# Designing a minibinder against a Bacillus group-specific protein

The target is a group-specific protein from Bacillus, or possibly one domain of it.

Target sequence: MMNLKKEFNKQAFLEKNGEFSKNKLKDFLISEIEEDTLEDTIIFLKCEIGKENERLKEDLYHGDKYDGIILDGNQYLIKKEGKQAIIIDAISEEHSKETKFTRFELPIDTLLYIIINKDKILEEL

Starting binder sequence: MTKKEAKDYMKFVLRRLEENKGNPYAMLDILQEAIDYVEREYPGNPDAKKLVKKMRFHQKYIRGLL

A model of the two together, with the target as the first chain:
Amino acid sequence: MMNLKKEFNKQAFLEKNGEFSKNKLKDFLISEIEEDTLEDTIIFLKCEIGKENERLKEDLYHGDKYDGIILDGNQYLIKKEGKQAIIIDAISEEHSKETKFTRFELPIDTLLYIIINKDKILEEL
Amino acid sequence: MTKKEAKDYMKFVLRRLEENKGNPYAMLDILQEAIDYVEREYPGNPDAKKLVKKMRFHQKYIRGLL
Repeated sequence: MMNLKKEFNKQAFLEKNGEFSKNKLKDFLISEIEEDTLEDTIIFLKCEIGKENERLKEDLYHGDKYDGIILDGNQYLIKKEGKQAIIIDAISEEHSKETKFTRFELPIDTLLYIIINKDKILEEL
Repeated sequence: MTKKEAKDYMKFVLRRLEENKGNPYAMLDILQEAIDYVEREYPGNPDAKKLVKKMRFHQKYIRGLL
């Protein structure tokens, strides 16, 4: 039971989120997950719900357009909701004012696996 | 530059972009002016670098509309 969500099931991800989410996940990994942001992203995802402010206060989203426990990013936001992570292309939403193809979700543990294994996952996408 | 200052400046830039919605070349120029200002005034500042990167992603989006 300890290795649930330790692997990425691409088909299940696309069935849940729609085909557009393949390229969005790829773009997210390339543009948002870099050497200087990886550690903070891992801390955010591993942090107990409600404890994020203690480690990441100034890196959290404090704007008025989105609610919840959200890690701020350059283009993408990461929202925690229960055991799910919701990835939001905030720049696209700012300009288009639409959300139809700008969001995807996956379990937090799956996202942790993906960002830690970014290069492997990018090759498999 | 502080994180609050960067967020306030980004809000200012976004307001200028909204005022020029429908004119992508003006929006690109607004973003470039803002980037040049921040890089000139806050060289080496980590929050300024993050702000500039965010503004460049806005430029990328707008260029894709052309």

All structures and changes in binding described here are predictions, not measurements.

## 1. Phe57Ala

Is Phe57Ala predicted to compromise binding relative to the starting design?

No, it is a predicted improvement, and this variant becomes the current lead. On binder helix 3, Phe57 lies against target Ser31, Asn74, Gln75 and Ile91. Alanine keeps only the Ile91 contact, but binder Lys60 gains a hydrogen bond to target Gln75. Removing the bulky ring may let the helix settle better against this largely polar patch.

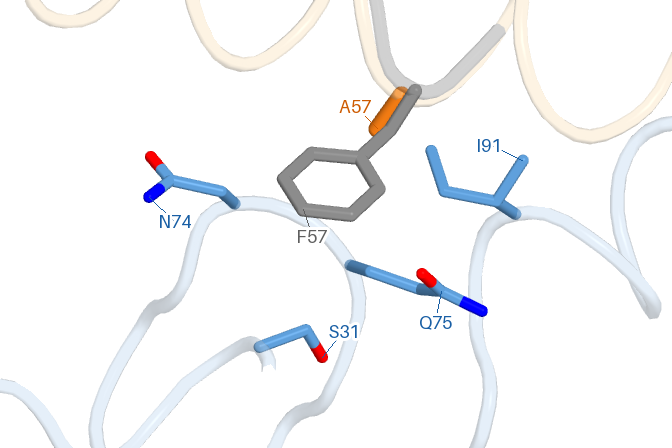
Phe57Ala, with the old side chain gray, the new one orange, and target Ser31, Asn74, Gln75 and Ile91 blue. Dashes in these pictures mark polar contacts in a single prediction; the description keeps to bonds found in a majority of the models.

## 2. Lys60Arg

Does Lys60Arg reduce predicted binding to the target?

Yes, it reduces it, so the current lead stands. On binder helix 3, Lys60 forms a salt bridge with target Asp27 and a hydrogen bond to target Gln75. Arginine keeps only the hydrogen bond. New contacts from binder Lys3 and Lys7 to target Asp59 and Glu58 apparently cannot make up the loss in this design.

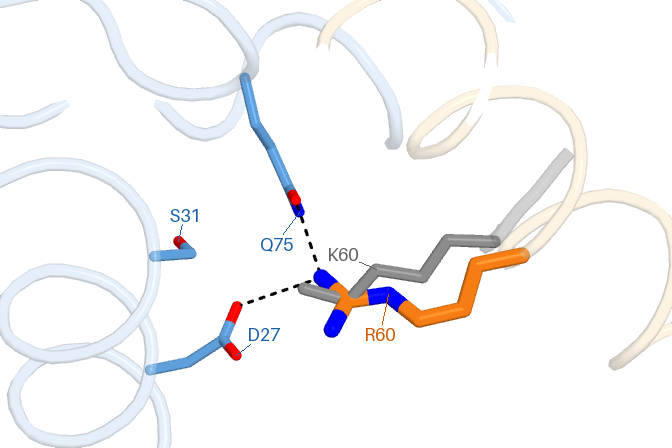
Lys60Arg beside target Asp27, Ser31 and Gln75.

## 3. Tyr61Thr

The Tyr61Thr variant and the current lead are predicted to bind about equally: true or false?

False; modelled binding is far worse. Tyr61, on binder helix 3, rests against target Ile91, Ser92 and His95. Threonine no longer reaches Ser92, and binder Leu14, Ala57 and His58 also lose contacts. The broad aromatic ring probably helps seat the surrounding interface in a way a short side chain cannot.

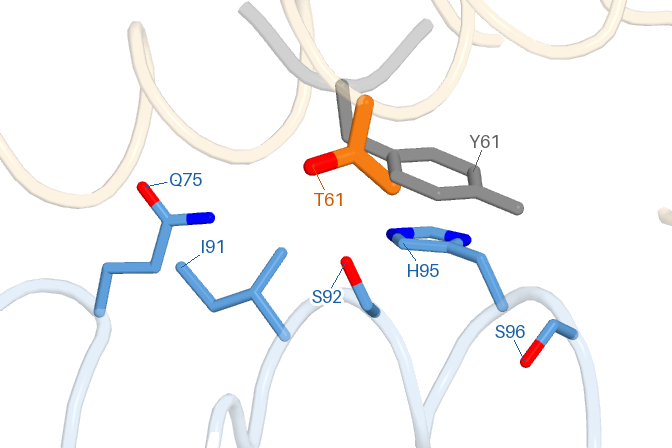
Tyr61Thr with target Gln75, Ile91, Ser92, His95 and Ser96.

## 4. Lys3Asn/Ala57Ile/Tyr61Asn

What impact does Lys3Asn/Ala57Ile/Tyr61Asn have on binding strength?

Predicted strength decreases sharply. On binder helix 1, Asn3 only grazes target Glu58, where lysine rested against it. Binder Ile57 adds contact with target Gln75, and Asn61 hydrogen-bonds to target Ser92, but the tyrosine ring is gone. Binder Lys54 and Lys60 also lose their links to target Asp72 and Gln75. This variant alone cannot apportion the damage.

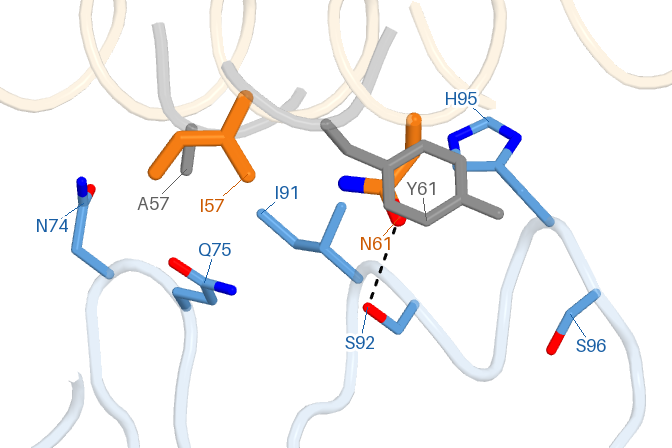
Tyr61Asn and Ala57Ile with target Asn74, Gln75, Ile91, Ser92 and His95.

## 5. Lys50Asp/Lys53Gln/Lys60Ser

What is the binding outcome of Lys50Asp/Lys53Gln/Lys60Ser?

A large predicted reduction. Binder helix 3 gives up the salt bridges from Lys53 to target Asp36 and from Lys60 to target Asp27, along with Lys50's faint contact with target Asn74. Stripping positive charge from a helix that faces acidic residues is the likely cost, despite a new bridge from binder Glu18 to target Lys97.

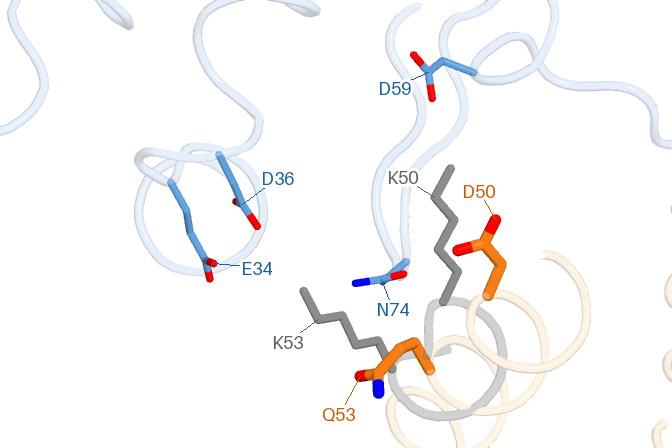
Lys53Gln and Lys50Asp with target Glu34, Asp36, Asp59 and Asn74.

## 6. Lys54Tyr/Ala57Pro/His58Trp

How would Lys54Tyr/Ala57Pro/His58Trp change the interaction with the target?

It would be expected to weaken it greatly. In the current lead, helix 3 pairs Lys54 with target Asp72, sets Ala57 against target Ile91, and fits His58 among target Ile91, Glu94 and His95. The variant cannot be placed reliably, so its contacts are unknown. Lost charge, added bulk and a helix-distorting proline are all plausible causes.

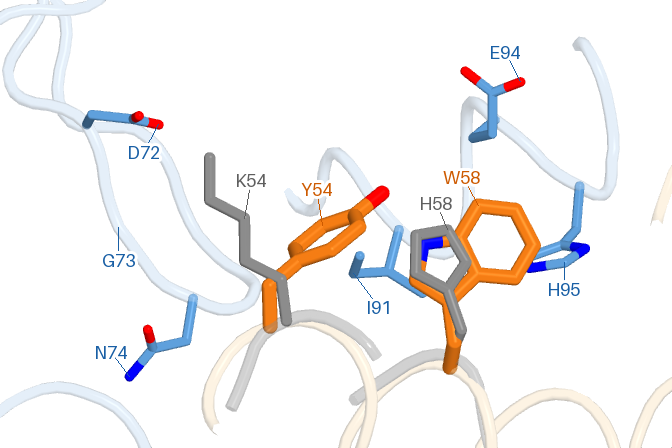
His58Trp and Lys54Tyr laid onto the earlier design's pose, with target Asp72, Gly73, Asn74, Ile91, Glu94 and His95.

## 7. Lys60Ala

Does Lys60Ala compromise binding relative to the current lead?

Yes, it is predicted to. Alanine has neither the charge nor the reach to keep the binder lysine's bonds to target Asp27 and Gln75, and it finds no lasting partner. Binder Ala57 also slips off target Ile91. The long, basic side chain at position 60 appears to be useful.

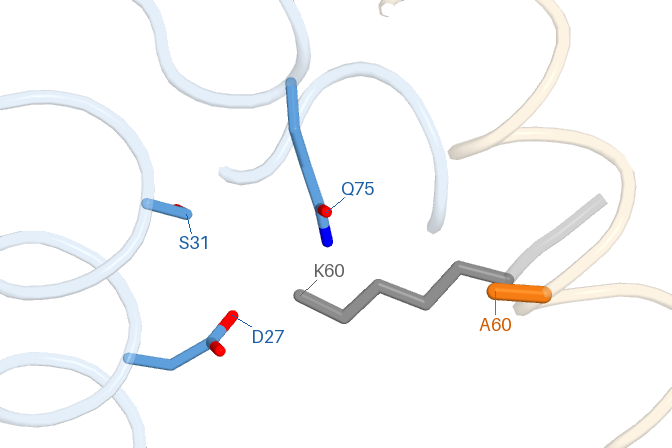
Lys60Ala near target Asp27, Ser31 and Gln75.

## 8. Lys60His

Does Lys60His reduce binding to the target?

Yes, computed binding falls. Histidine can form hydrogen bonds, but it is shorter than lysine and mostly uncharged at neutral pH. Here it holds neither target Asp27 nor Gln75. No other contacts change, which suggests that those lost bonds account for the decline.

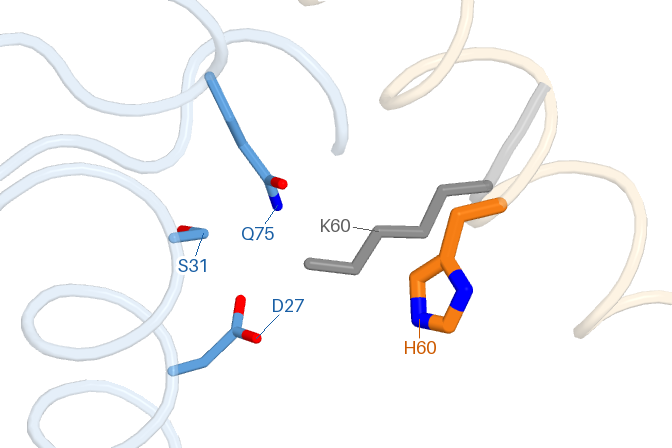
Lys60His alongside target Asp27, Ser31 and Gln75.

## 9. Tyr61Asn

The Tyr61Asn variant binds about as well as the current lead: true or false?

False; it is predicted to bind far worse. Binder Asn61 still touches target Ile91 and His95 and even hydrogen-bonds to Ser92. However, binder Lys53, Ala57 and His58 lose packing, while Glu18 and Lys21 approach target residues of their own charge. A hydrogen bond seems a poor substitute for the ring's surface.

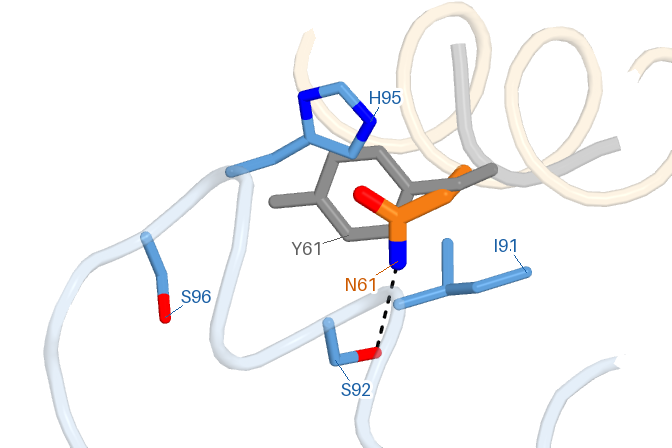
Tyr61Asn with target Ile91, Ser92, His95 and Ser96.

## 10. Leu14Asn/Lys53Ser/Lys60Val

How does Leu14Asn/Lys53Ser/Lys60Val affect binding strength?

Modelled strength decreases steeply. On binder helix 1, Asn14 merely brushes target Glu94, against which leucine packed. On helix 3, Ser53 and Val60 cannot form the lysines' salt bridges to target Asp36 and Asp27. The same bridges disappear in variant 5, again pointing to charge pairing, though the mutations' effects are not separated here.

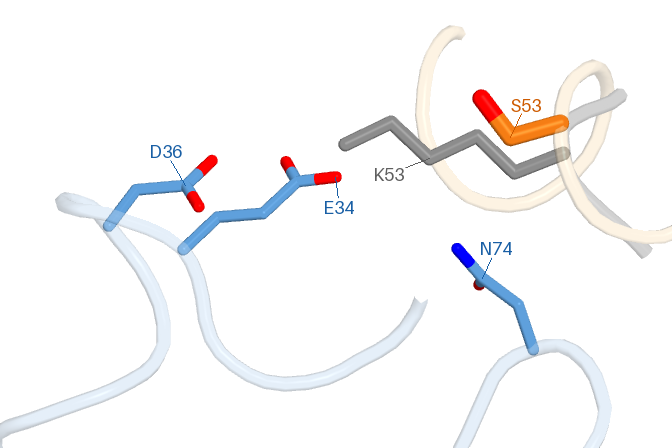
Lys53Ser with target Glu34, Asp36 and Asn74.

## 11. Ala57Ile

What is the binding outcome of Ala57Ile alone?

A predicted reduction. Binder Ile57 touches more of the target than alanine does, adding Asn74 and Gln75 to Ile91. Yet binder Lys54 loses its salt bridge to target Asp72, and Lys60 its hydrogen bond to target Gln75. Extra bulk here probably disturbs the polar bonds on either side.

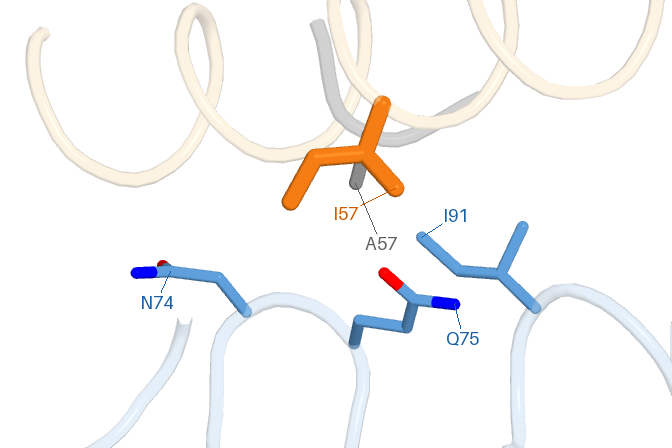
Ala57Ile beside target Asn74, Gln75 and Ile91.

## 12. His58Arg

How would His58Arg change the interaction with the target?

It is predicted to strengthen it, and the variant becomes the current lead. On binder helix 3, His58 contacts target Ile91 and Glu94 and hydrogen-bonds to His95. Arginine gives up His95, stays against Ile91 and forms a salt bridge with Glu94.

Elsewhere, binder Glu18 pairs with target Lys97, and binder Lys21 and Lys54 bond to the target backbone at His95 and Gly73. These gains seem to outweigh packing lost at binder positions 53, 54 and 57.

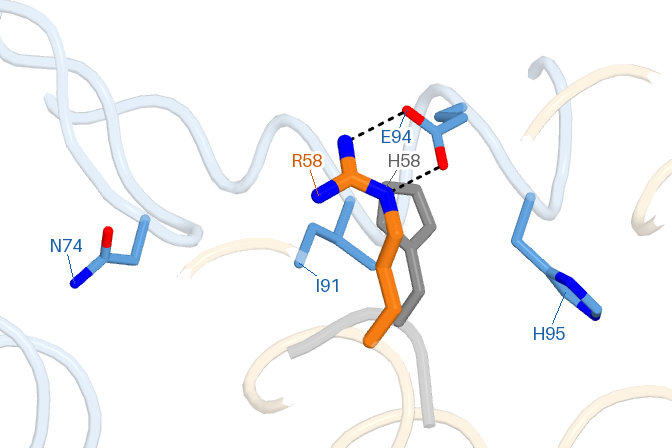
His58Arg with target Asn74, Ile91, Glu94 and His95.

## 13. Gly22Asp/Lys49Glu/Lys60Arg

Does Gly22Asp/Lys49Glu/Lys60Arg compromise binding relative to the current lead?

No, predicted binding improves, and all three mutations are carried forward. Binder positions 22, in a loop, and 49, on helix 3, have no lasting target contact before or after. Arg60 trades lysine's bridge to target Asp27 for a hydrogen bond to Gln75, and binder Tyr61 gains one to target Ser92.

Lys60Arg alone is unfavorable in variant 2, so its effect may depend on the surrounding sequence, which now includes Arg58. This variant does not show which mutation helps.

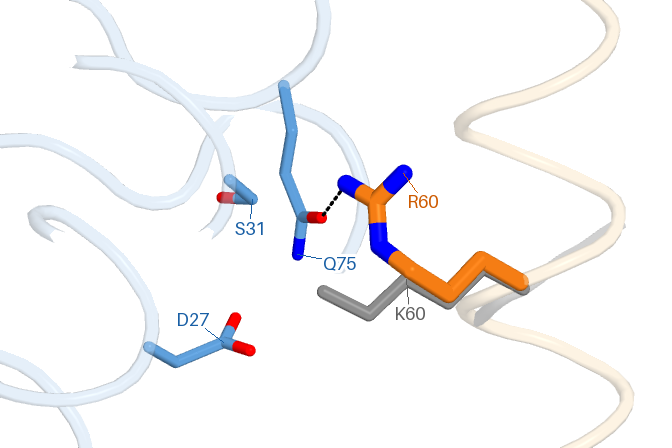
Lys60Arg with target Asp27, Ser31 and Gln75.

## 14. Ala57Val

Does Ala57Val reduce binding to the target?

Yes, predicted binding drops greatly. In the current lead, Ala57 sits against target Asn74; valine contacts target Ile91 instead. Binder Lys53 switches from target Asp36 to Glu34, while binder Glu18 and Leu65 lose hold of target Lys97 and His95. Even a small branched side chain seems enough to unsettle the fit.

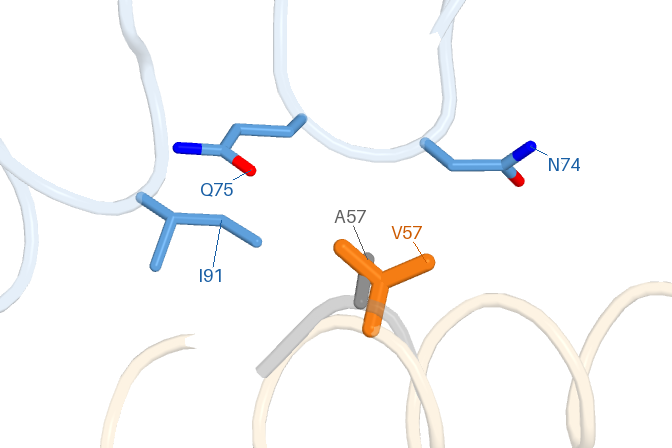
Ala57Val near target Asn74, Gln75 and Ile91.

## 15. Lys54Glu

The Lys54Glu variant and the current lead bind about equally: true or false?

False; computed binding is far worse. Lys54, on binder helix 3, forms a salt bridge with target Asp72 and a hydrogen bond to the backbone of target Gly73. Glutamate loses both and puts a negative charge beside Asp72, probably repelling it. Binder Lys50 picks up a bridge to Asp72, but this does not rescue the variant.

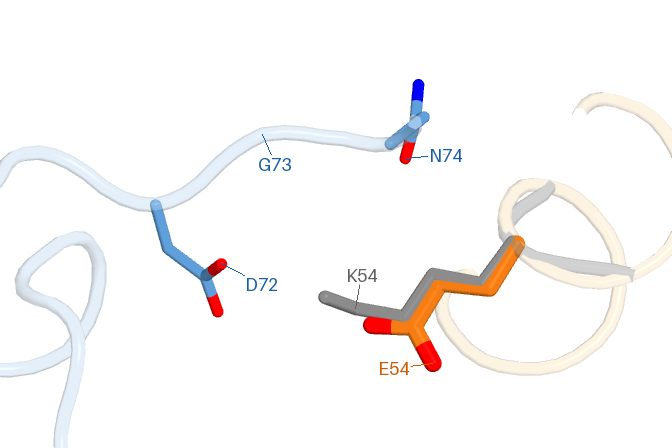
Lys54Glu with target Asp72, Gly73 and Asn74.

## 16. Tyr61His

What impact does Tyr61His have on binding strength?

Predicted strength decreases. Binder Tyr61 covers target Ile91, Ser92 and His95 and hydrogen-bonds to Ser92. With histidine, the binder shifts and the new ring only skims target Ile30. Binder Glu18, Met27 and Lys54 lose contacts too. A smaller, more polar ring apparently cannot hold tyrosine's place.

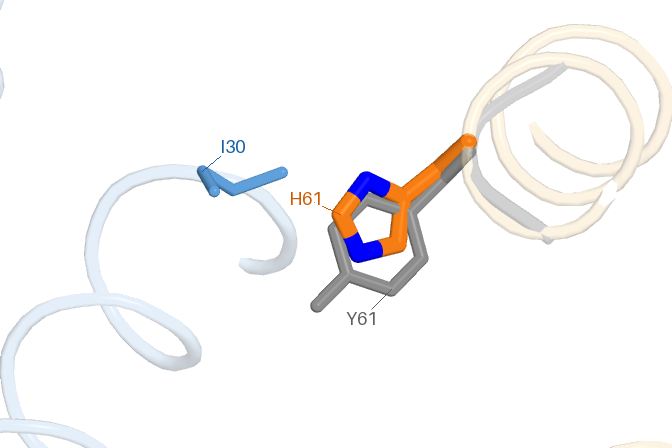
Tyr61His with target Ile30, the old binder laid onto the new pose.

## 17. Lys50Arg/Lys54Leu/Tyr61Phe

What is the binding outcome of Lys50Arg/Lys54Leu/Tyr61Phe?

A large predicted reduction. The binder sits differently: Arg50 pairs with target Asp36, Leu54 lies against target Glu34 with the Asp72 bridge gone, and Phe61 has no stable contact in place of tyrosine's packing. Because the mutations come together, the result does not reveal whether phenylalanine alone could replace tyrosine.

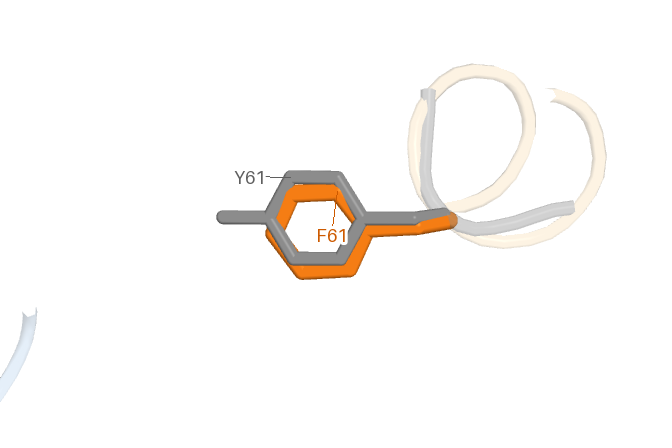
Tyr61Phe, with the old binder laid onto the new pose and no target residue drawn.

## 18. Arg60Lys

How would Arg60Lys change the interaction with the target?

It would be expected to weaken it. The restored binder lysine loses arginine's hydrogen bond to target Gln75 without recovering the bridge to Asp27. The binder shifts, and its Lys54 and Tyr61 lose hydrogen bonds to target Gly73 and Ser92. This reversal isolates Arg60 as helpful in the current lead, although variant 2 shows the opposite preference in an earlier sequence.

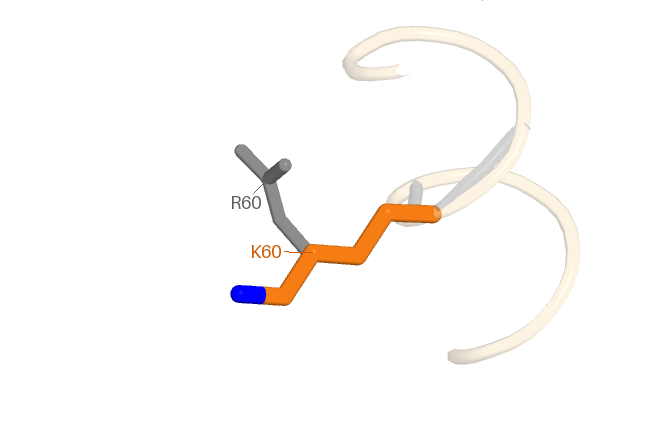
Arg60Lys, with the old binder laid onto the new pose and no target residue drawn.

## 19. Ala57Thr

Does Ala57Thr compromise binding relative to the current lead?

Yes, the predicted loss is large. Binder Thr57 keeps alanine's contact with target Asn74, adds a hydrogen bond to it and reaches Ile91. Binder Lys7 gains contacts as well. However, binder Lys3 and Glu18 lose their bridges to target Glu58 and Lys97, and Lys53 moves from target Asp36 to Glu34. As with valine, a larger side chain seems to disrupt the wider interface.

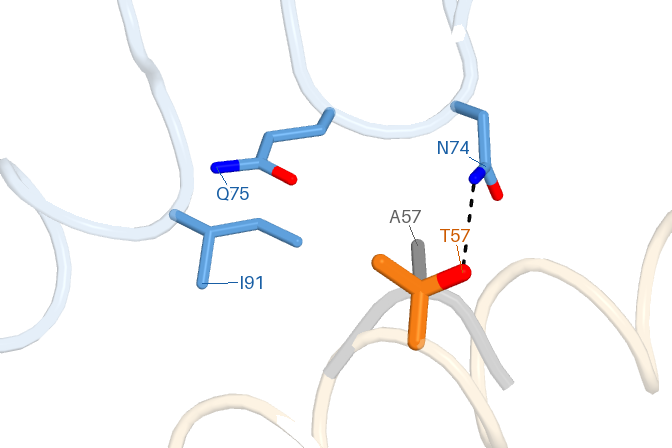
Ala57Thr beside target Asn74, Gln75 and Ile91.

## What this target wants from a binder

The best design is variant 13, which carries Gly22Asp/Lys49Glu/Phe57Ala/His58Arg/Lys60Arg. It is predicted to bind far better than the starting design, and its interface is modelled with confidence.

Final binder sequence: MTKKEAKDYMKFVLRRLEENKDNPYAMLDILQEAIDYVEREYPGNPDAEKLVKKMRARQRYIRGLL

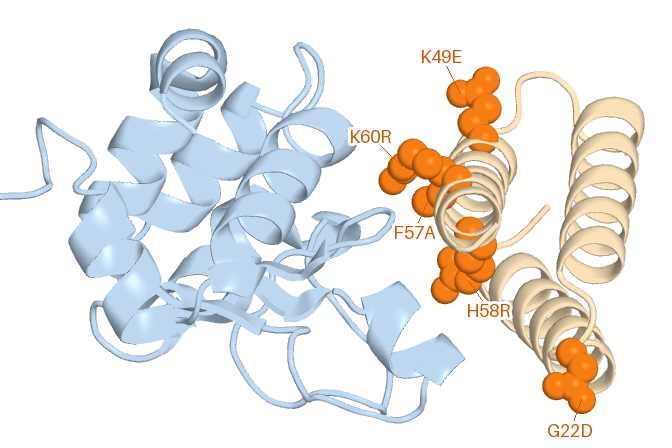
The whole final complex, with the target pale blue, the binder pale orange and side chains that differ from the start as orange spheres.

The predictions favor an interface carried by binder helix 3, with basic side chains facing the target's acidic ones: Lys53 to Asp36, Lys54 to Asp72 and Arg58 to Glu94. At binder position 61 they favor tyrosine, lying across target Ile91, Ser92 and His95. Position 57 does best with little bulk, as alanine beats phenylalanine, isoleucine, valine and threonine. Position 60 suits a long, basic residue, which in the final sequence is arginine bonded to target Gln75. Binder Lys3, Leu14, Glu18, Met27 and Leu65 supply supporting contacts whose individual value is untested.

The predictions disfavor removing or reversing the charges that pair with the target, enlarging position 57 and shrinking position 61. They also suggest judging each mutation by the whole interface, since a new local contact can cost more useful ones elsewhere.